# Side-chain replacements in an antibody Fv designed against ribosomal protein S15

The target is 30S ribosomal protein S15 from Candidatus Comchoanobacteraceae, or possibly one domain of it: MSTDNQNIDISAYKRSENDCGSPEYQIAKLTKQIAELTGHCQQNKKDKSAIKGMVSRVNKRKKLLKYLYNTSYSTFTKIVKELKIRYRIAQ

The starting Fv, numbered sequentially along its heavy (H:) and light (L:) chains, is: VH: EVQLVESGGGLVQPGGSLRLSCVASGFTLSEFIMNWVRQAPGKGLEWLSYIRPDGNNIYYADSVKGRFTISRDNAKNSMYLQMNSLRAEDTAVYYCVRQGLVFDEDNEALLTISWGQGTLVTVSS VL: DIVMTQSPLSLPVTPGEPASISCRSSQSLSSEIFIPVDWYLQKPGQSPQLLIYLTSDRYSGVPDRFSGSGSGTDFTLKISRVEAEDVGVYYCMQHSRRFTFGQGTRLEIK

Folding the sequences together gives this model.
Amino acid sequence: MSTDNQNIDISAYKRSENDCGSPEYQIAKLTKQIAELTGHCQQNKKDKSAIKGMVSRVNKRKKLLKYLYNTSYSTFTKIVKELKIRYRIAQ
Amino acid sequence: EVQLVESGGGLVQPGGSLRLSCVASGFTLSEFIMNWVRQAPGKGLEWLSYIRPDGNNIYYADSVKGRFTISRDNAKNSMYLQMNSLRAEDTAVYYCVRQGLVFDEDNEALLTISWGQGTLVTVSS
Amino acid sequence: DIVMTQSPLSLPVTPGEPASISCRSSQSLSSEIFIPVDWYLQKPGQSPQLLIYLTSDRYSGVPDRFSGSGSGTDFTLKISRVEAEDVGVYYCMQHSRRFTFGQGTRLEIK
């Protein structure tokens, strides 16, 4: 699962060739980076800088996912499935 | 604990006005899509309005457009529905409904739709 | 707006027998993984409570005798064995954009 996310083609999530800021593009980019850092941190458990970097990216992605859900439900559902982001329903 | 408490319902004459309040606790209201939904006696559920976190996305059902105004006050963690030019057909229980995405301690996305208990508005001579 | 049409509107059921409620949308609601159709039960005197979300996923604590399915424009809630506590009005709702609700199906014990 995380290894598969290291192979994401993030350019596929651009709205246009010049897109560098769309939420779905940023989420895809962060997901790839998180997968790469997860692999590194598993092999280098004492690298606190890499662990902080991974946590920072997870938190940034969460904020973008909330924004995307609130603004474009269809894009949110597509990217959650394609990037295999885990979810459940709570009351 | 997530809670939504509606208040401000009551008896009003046709043509009158009421302001409903929805006070939220356990979450930051301005981070969620907040909805008003009503149910007339013996009838089904009717969506009325929402306000989205980005501030400029406010929408109304045609049945209330021009008469009802949704708003929020972030300092009081509250949402409001100002209801003007009330008609008999506006008689209903009014629900505050939270809609949004949160993340749990394991960083799993949680899709939420949460309802308050409702406040009764009766429009009658 | 997307119109949700339920059938039947009244559903008398003998306890222990199955029940099935249909909901049809005026537009296709398919997405590849999240079909944004939920089912609610409103018991007498209560607020609506969630049973099924995203077409087929049971909410926590909902008995496994409740199931949902569907795609495109056609959605179904099934109760494999109706119990007395299942009495109330069942609503389908879509939330791909604004909420819209079906008219409700009143389930009664006969």
């Amino acid at each position: 699962m995380s290894t598969d996310n290291q192979n994401i083609d993030i350019s596929a999530y651009k709205r246009s060739e010049n897109d560098c800021g769309s939420p779905e593009y940023q989420i895809a980019k962060l997901t790839k980076q998180i997968a790469e850092l997860t692999g590194h941190c598993q092999q280098n458990k004492k690298d606190k800088s890499a662990i902080k970097g991974m946590v920072s990216r997870v938190n940034k992605r969460k904020k973008l996912l909330k924004y995307l859900y609130n603004t474009s439900y269809s894009t949110f559902t597509k990217i959650v499935k394609e990037l295999k982001i885990r979810y459940r329903i709570a009351q | 604990e997530v809670q939504l408490v509606e208040s401000g319902g009551g008896l009003v004459q046709p043509g009158g006005s009421l302001r409903l309040s929805c006070v939220a606790s356990g979450f930051t209201l301005s981070e969620f899509i907040m909805n008003w939904v009503r149910q007339a006696p013996g009838k089904g559920l009717e969506w009325l309005s929402y306000i989205r976190p980005d501030g400029n996305n406010i929408y109304y059902a045609d049945s209330v457009k021009g008469r009802f105004t949704i708003s929020r006050d972030n300092a009081k963690n509250s949402m409001y529905l100002q209801m003007n030019s009330l008609r008999a057909e506006d008689t209903a229980v009014y629900y505050c409904v939270r809609q949004g995405l949160v993340f749990d301690e394991d960083n799993e996305a949680l899709l939420t739709i949460s309802w308050g208990q409702g406040t009764l508005v009766t429009v009658s001579s | 707006d997307i119109v949700m049409t339920q059938s039947p509107l009244s559903l008398p059921v003998t306890p222990g027998e199955p029940a099935s409620i249909s909901c049809r949308s005026s537009q296709s609601l398919s997405s590849e993984i999240f079909i944004p159709v939920d089912w609610y039960l409103q018991k007498p005197g209560q607020s609506p409570q969630l049973l099924i979300y995203l077409t087929s996923d049971r909410y926590s604590g909902v008995p496994d005798r409740f199931s949902g399915s569907g795609s495109g424009t056609d959605f179904t809630l099934k109760i494999s064995r109706v119990e007395a506590e299942d009495v109330g009005v069942y609503y389908c709702m879509q939330h791909s954009r604004r909420f819209t609700f079906g008219q409700g199906t009143r389930l009664e014990i006969k």

However plausible they seem, all structures and binding effects described here are computed, not measured.

## The heavy-chain loops and CDR-L3

The first candidate combines H:isoleucine 33 to histidine with H:leucine 111 to glutamine. H:Ile33, in CDR-H1, rests on Asn70 (unprefixed residues belong to the target). H:Leu111, in CDR-H3, lies against Tyr69, Phe76, Tyr87 and Ile89, and its backbone hydrogen-bonds to those of Arg88 and Ala90. In brief, predicted binding is far worse than for the starting design, which is kept. The candidate cannot be placed reliably on the target. A polar amide probably suits the hydrophobic surroundings of H:Leu111 poorly, although the histidine may also contribute.

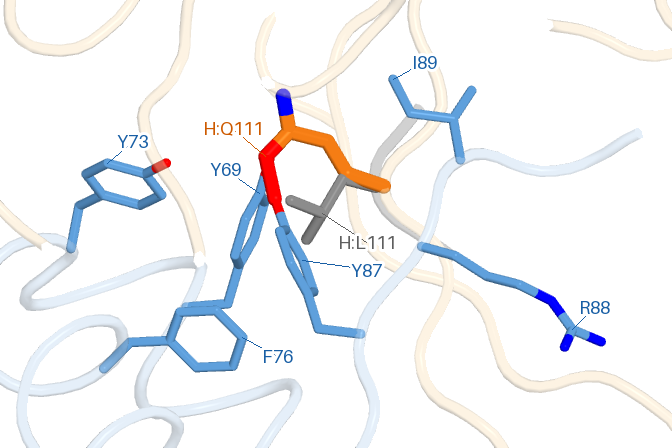
H:leucine 111 to glutamine near Tyr69, Phe76, Tyr87 and Ile89, with the old side chain gray, the new one orange and target residues blue. These views use one predicted model apiece and draw its polar contacts as dashes; the text goes by what most predictions agree on, which may be fewer bonds.

The next candidate pairs H:arginine 52 to glutamine with H:aspartate 104 to alanine. H:Arg52, in CDR-H2, grazes Asn70 and Thr71, while H:Asp104, in CDR-H3, has no persistent target contact. With these replacements, the binder is expected to fall far short of the starting design, and both are dropped. No dependable binding geometry emerges. Two charges are removed, but such sparse contacts do not explain the loss.

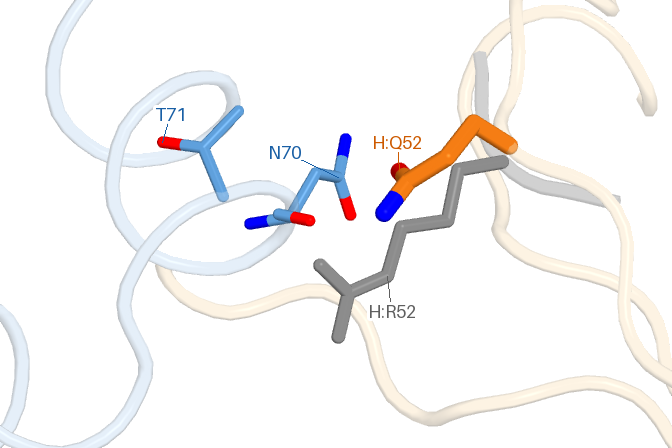
H:arginine 52 to glutamine beside Asn70 and Thr71, overlaid on the earlier pose.

Another candidate joins H:leucine 101 to valine with L:histidine 95 to methionine. H:Leu101, in CDR-H3, contacts Leu65, Lys66, Tyr69 and Phe76, and L:His95, in CDR-L3, only brushes Tyr73. Once both are introduced, the modelled interaction strengthens, making this the best design so far. The valine retains only Lys66 and Tyr69, while the methionine settles against Tyr73, which L:Leu54 now also reaches. Flexible, nonpolar methionine may suit that ring better than histidine does, but the two replacements cannot be credited separately.

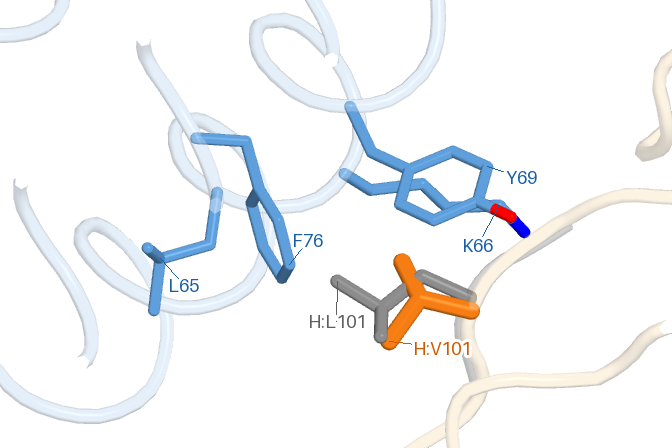
H:leucine 101 to valine among Leu65, Lys66, Tyr69 and Phe76.

On this background, H:leucine 111 to glycine is combined with L:serine 96 to arginine. The leucine lies against Tyr69, Phe76 and Ile89, and the CDR-L3 serine makes marginal contact with Ser74. The model indicates that the pair greatly weakens the interface, so neither is retained. The complex has no well-defined arrangement. Glycine, like glutamine, would deprive the hydrophobic patch of its partner, though the added arginine could also be unfavorable near so basic a target.

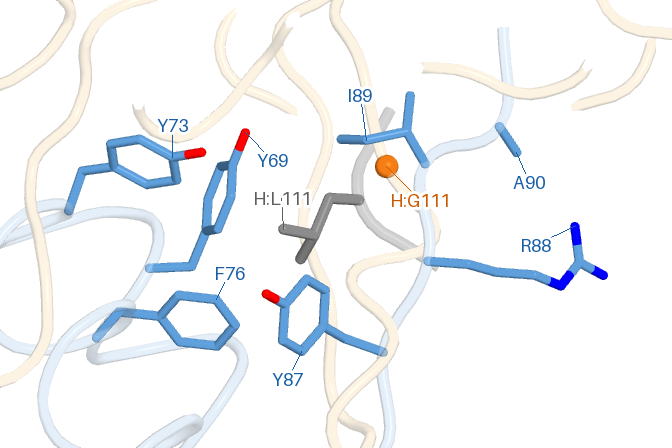
H:leucine 111 to glycine near Tyr69, Phe76, Ile89 and Ala90, overlaid on the earlier pose.

Two CDR-H3 replacements follow, H:glutamine 99 to isoleucine and H:phenylalanine 103 to glutamine. H:Gln99 rests on Tyr69, and H:Phe103 on the helical residues Lys62 and Leu65. In this model, the pair appears to leave the binder much worse at binding, and it is set aside. Its position on the target is uncertain. Losing the ring that covers the leucine and the lysine's aliphatic stem may be costly, as may the branching introduced at H:99.

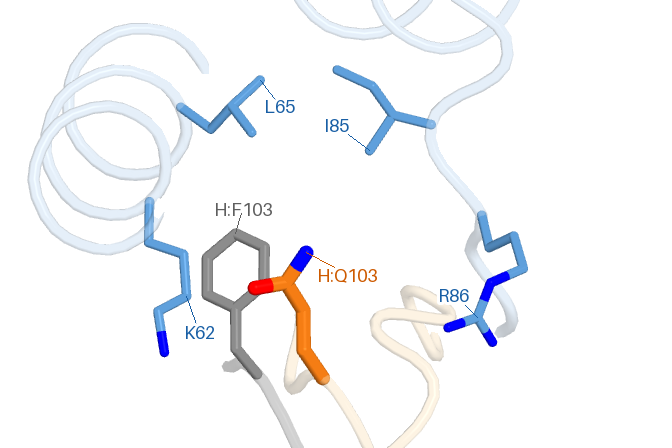
H:phenylalanine 103 to glutamine near Lys62 and Leu65, overlaid on the earlier pose.

## Contacts around Tyr87 and the Tyr69 helix

L:aspartate 57 to tyrosine alters a CDR-L2 residue that hydrogen-bonds to Tyr87. Introduced alone, it is a large predicted setback for binding and is not carried forward. No reliable complex is obtained. The likely cause is the loss of a compact, charged hydrogen-bond acceptor, perhaps compounded by the ring's bulk.

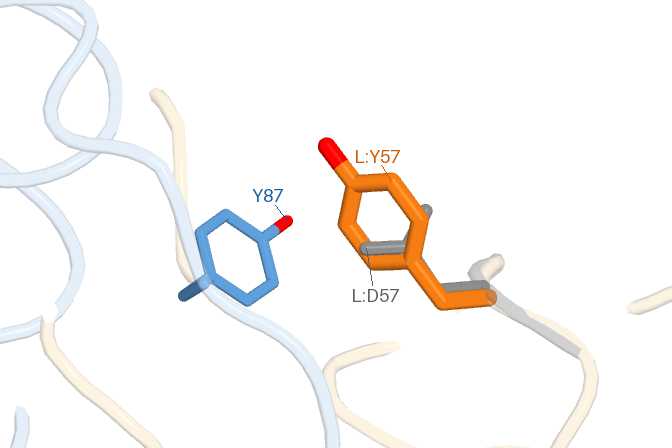
L:aspartate 57 to tyrosine beside Tyr87, overlaid on the earlier pose.

H:glycine 100 to valine adds a side chain where the CDR-H3 backbone hydrogen-bonds to Tyr69. The computed result, put briefly, is far worse than the best design so far, and the glycine stays. The binding mode is unresolved. Valine may crowd the site or disfavor a backbone conformation that glycine adopts easily.

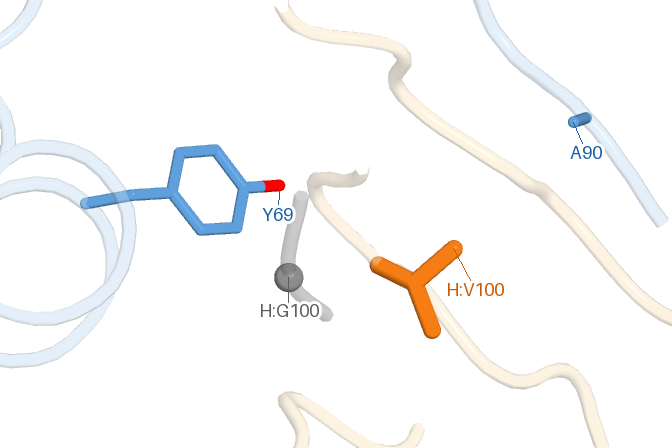
H:glycine 100 to valine with Tyr69 and Ala90.

The next candidate combines H:isoleucine 33 to leucine, at the Asn70 contact, with H:phenylalanine 103 to aspartate, at the contact with Lys62 and Leu65. As long as both are included, the binder is predicted to perform far below the best design so far, so they are discarded. It finds no convincing placement. Aspartate could in principle pair with Lys62, but, like glutamine, it offers Leu65 little nonpolar surface. This suggests a need for the ring, although neither H:103 nor H:33 has been varied alone.

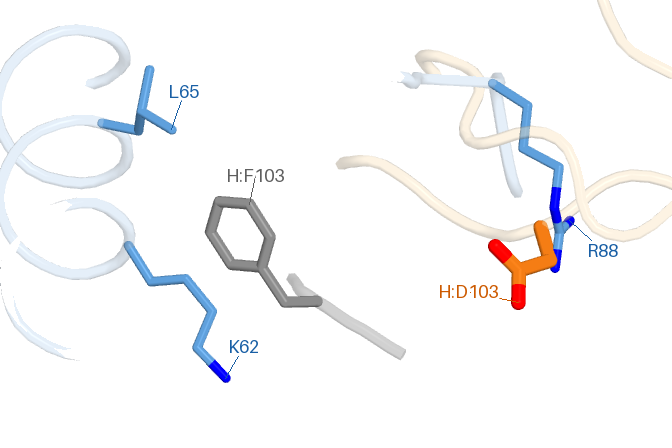
H:phenylalanine 103 to aspartate near Lys62, Leu65 and Arg88, overlaid on the earlier pose.

## The light-chain loops and the end of CDR-H3

L:proline 36 to threonine changes a CDR-L1 residue that sits against Tyr73. Once it is introduced, the predicted interaction strengthens, and this becomes the best design so far. The threonine only skims Tyr73, Thr77 and Lys81. Elsewhere, L:Phe34 gains Lys78, and the framework residue L:Tyr53 reaches Arg88 and hydrogen-bonds to the Ile89 backbone, while H:Leu111 loses Tyr69 and L:Leu54 loses Tyr73. The benefit is probably indirect, with release of proline's backbone constraint letting the light chain settle differently.

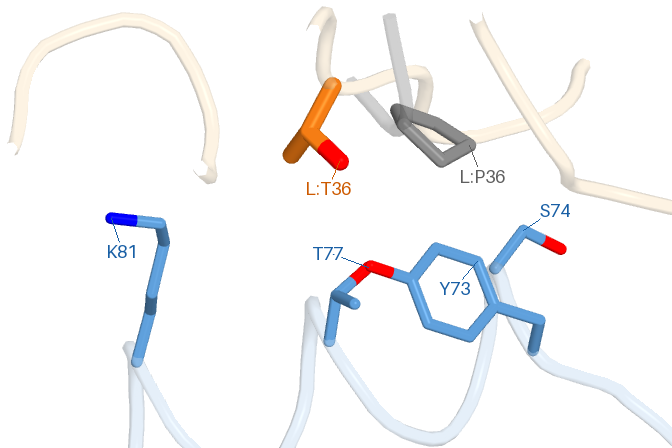
L:proline 36 to threonine beside Tyr73, Ser74, Thr77 and Lys81.

H:threonine 112 to glycine removes a CDR-H3 side chain that rests on Ala90. According to the model, it severely weakens the interface, and the threonine is kept. The candidate lacks a trustworthy pose. Beta-branched residues favor extended backbones, so glycine may loosen the segment that pairs with the target's strand.

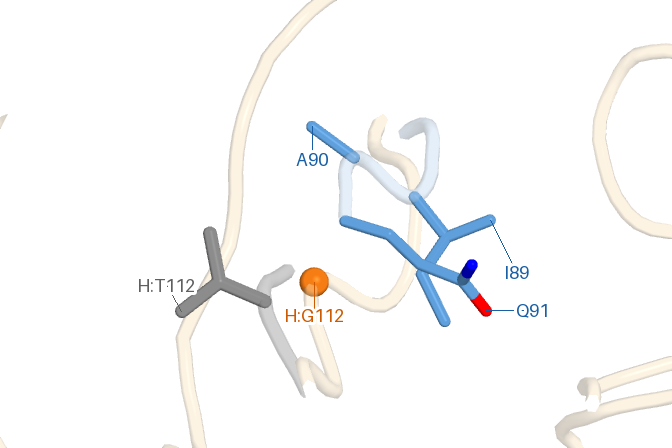
H:threonine 112 to glycine near Ile89, Ala90 and Gln91, overlaid on the earlier pose.

L:serine 96 to phenylalanine enlarges a residue in faint contact with Tyr73 and Ser74. In this model, it leaves the binder about equally able to bind, and it is not adopted. The ring lies against Ser74, and L:Asp57 forms a salt bridge with Lys81. A small polar residue presumably offers the ring little to bury.

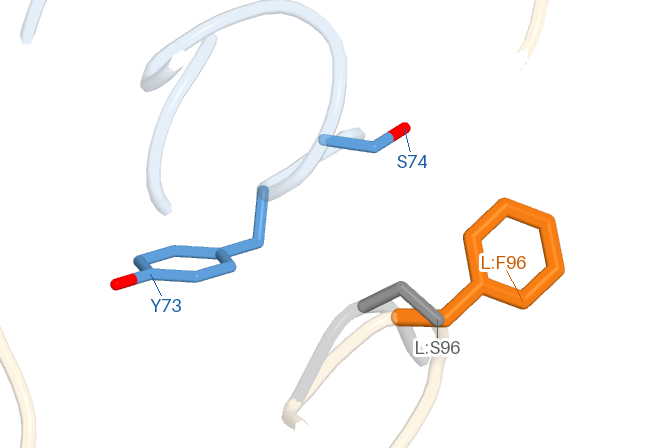
L:serine 96 to phenylalanine beside Tyr73 and Ser74.

L:phenylalanine 34 to lysine replaces a CDR-L1 ring lying across Thr77, Lys78 and Lys81. Introduced into this binder, it is predicted to be roughly neutral, so the phenylalanine remains. The lysine just reaches Ser74, which L:Ile33 now contacts, and L:Tyr53 loses its hydrogen bond to Ile89. The ring's contacts seem to contribute little, perhaps because they are exposed to solvent.

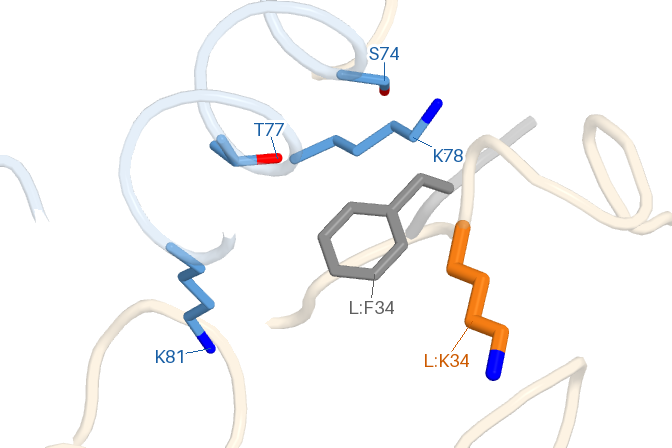
L:phenylalanine 34 to lysine with Ser74, Thr77, Lys78 and Lys81.

L:aspartate 57 to asparagine keeps the size but removes the charge of a residue that now both contacts and hydrogen-bonds to Tyr87. In a word, the prediction is worse, and the aspartate is retained. Asparagine hardly meets Tyr87, L:Tyr53 loses Arg88 and its bond to Ile89, and L:Leu54 loses Lys81, although H:Ile33 and H:Leu111 regain Asn70 and Tyr69, respectively. Together with the tyrosine result, this suggests that the carboxylate itself matters.

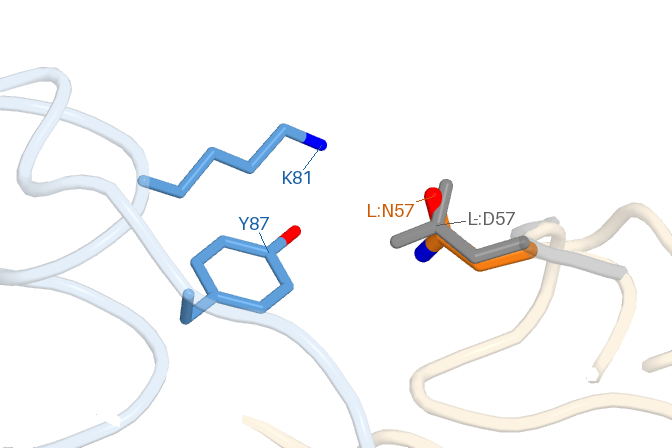
L:aspartate 57 to asparagine near Lys81 and Tyr87.

## CDR-H3 along the target's strand

H:leucine 110 to valine shortens a side chain that rests on Arg88 and Ala90. With it included, the binder is expected to outbind the best design so far, and it takes that place. Valine retains only Arg88, and H:Pro53 leaves Asn70. However, H:Ile113 gains a backbone hydrogen bond with Ala90, H:Leu111 recovers Tyr69, and L:Asp57 forms a salt bridge with Lys81. Valine's preference for strand geometry may help extend the backbone pairing.

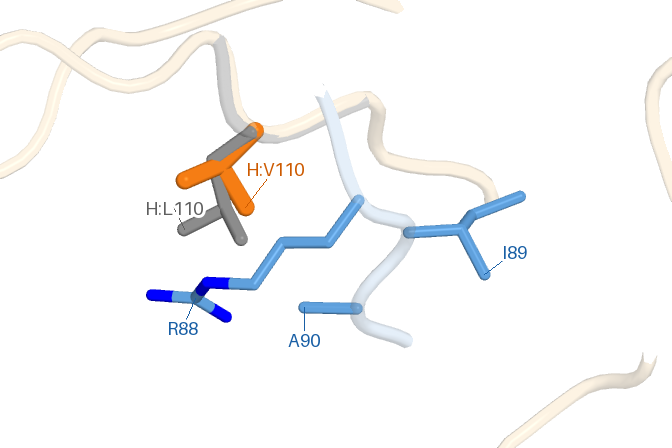
H:leucine 110 to valine beside Arg88, Ile89 and Ala90.

H:alanine 109 to leucine enlarges a residue that touches Tyr87 and forms backbone hydrogen bonds with Arg86 and Arg88. Once it is introduced, the modelled interaction persists largely unaltered, and the alanine is kept. Leucine additionally reaches Phe76 and Val80, but the backbone bond to Arg86 disappears, as does that between H:Ile113 and Ala90. Added hydrophobic contact is apparently offset by poorer strand pairing.

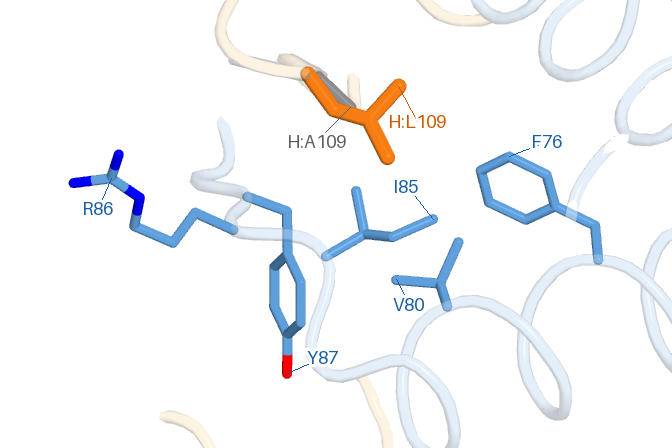
H:alanine 109 to leucine among Phe76, Val80, Arg86 and Tyr87.

H:glutamate 108 to tyrosine changes a residue that lies along Arg86, Tyr87 and Arg88 and forms salt bridges with both arginines. The model indicates a much weaker interface, so the glutamate stays. Tyrosine still contacts Arg86 and Tyr87, but both salt bridges are gone, along with the hydrogen bond from L:Tyr53 to Ile89. Neither the ring nor a few contacts gained elsewhere seem to compensate for the lost charge pairing.

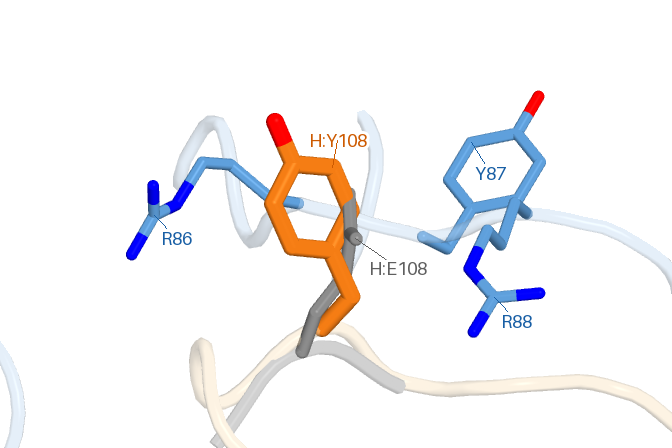
H:glutamate 108 to tyrosine beside Arg86, Tyr87 and Arg88.

H:isoleucine 113 to valine trims a residue whose backbone hydrogen-bonds to Ala90. In this model, it leaves binding about the same and is not carried forward. The bond persists, probably because it involves only main-chain atoms and both residues are beta-branched.

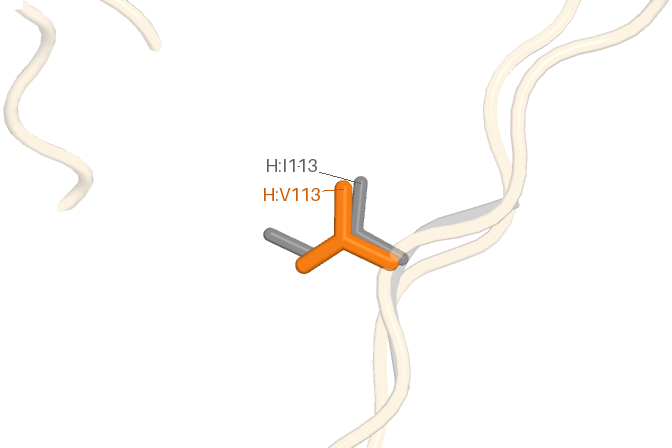
H:isoleucine 113 to valine, with no target residue close enough to be drawn.

## What the target asks of a binder

The best design overall carries H:Val101, H:Val110, L:Thr36 and L:Met95. It is predicted to bind far better than the starting design, through a confidently modelled interface.

Its sequence is: VH: EVQLVESGGGLVQPGGSLRLSCVASGFTLSEFIMNWVRQAPGKGLEWLSYIRPDGNNIYYADSVKGRFTISRDNAKNSMYLQMNSLRAEDTAVYYCVRQGVVFDEDNEAVLTISWGQGTLVTVSS VL: DIVMTQSPLSLPVTPGEPASISCRSSQSLSSEIFITVDWYLQKPGQSPQLLIYLTSDRYSGVPDRFSGSGSGTDFTLKISRVEAEDVGVYYCMQMSRRFTFGQGTRLEIK

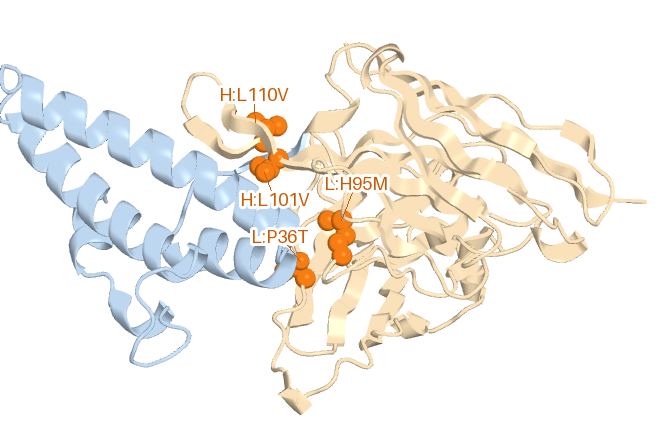
The final complex, with the target pale blue, the binder pale orange and the side chains that differ from the start as orange spheres.

The predictions favor a CDR-H3 whose backbone pairs with Arg86, Arg88 and Ala90 through H:109, H:111 and H:113. Beta-branched residues suit H:110 and H:112, while H:109 and H:113 allow some variation in nonpolar size. They also favor two acidic anchors, H:Glu108 against Arg86 and Arg88, and L:Asp57 against Tyr87 and Lys81.

On less direct evidence from paired replacements, they favor nonpolar side chains on the helical face: H:Leu111 at Tyr69 and Phe76, H:Phe103 at Lys62 and Leu65, H:Val101 at Lys66 and Tyr69, and L:Met95 at Tyr73. Threonine is preferred to proline at L:36, whereas L:34 and L:96 appear to offer some latitude. The changes the predictions most clearly disfavor are neutralizing either acidic anchor, placing a branched side chain at H:Gly100 and removing the side chain of H:Thr112.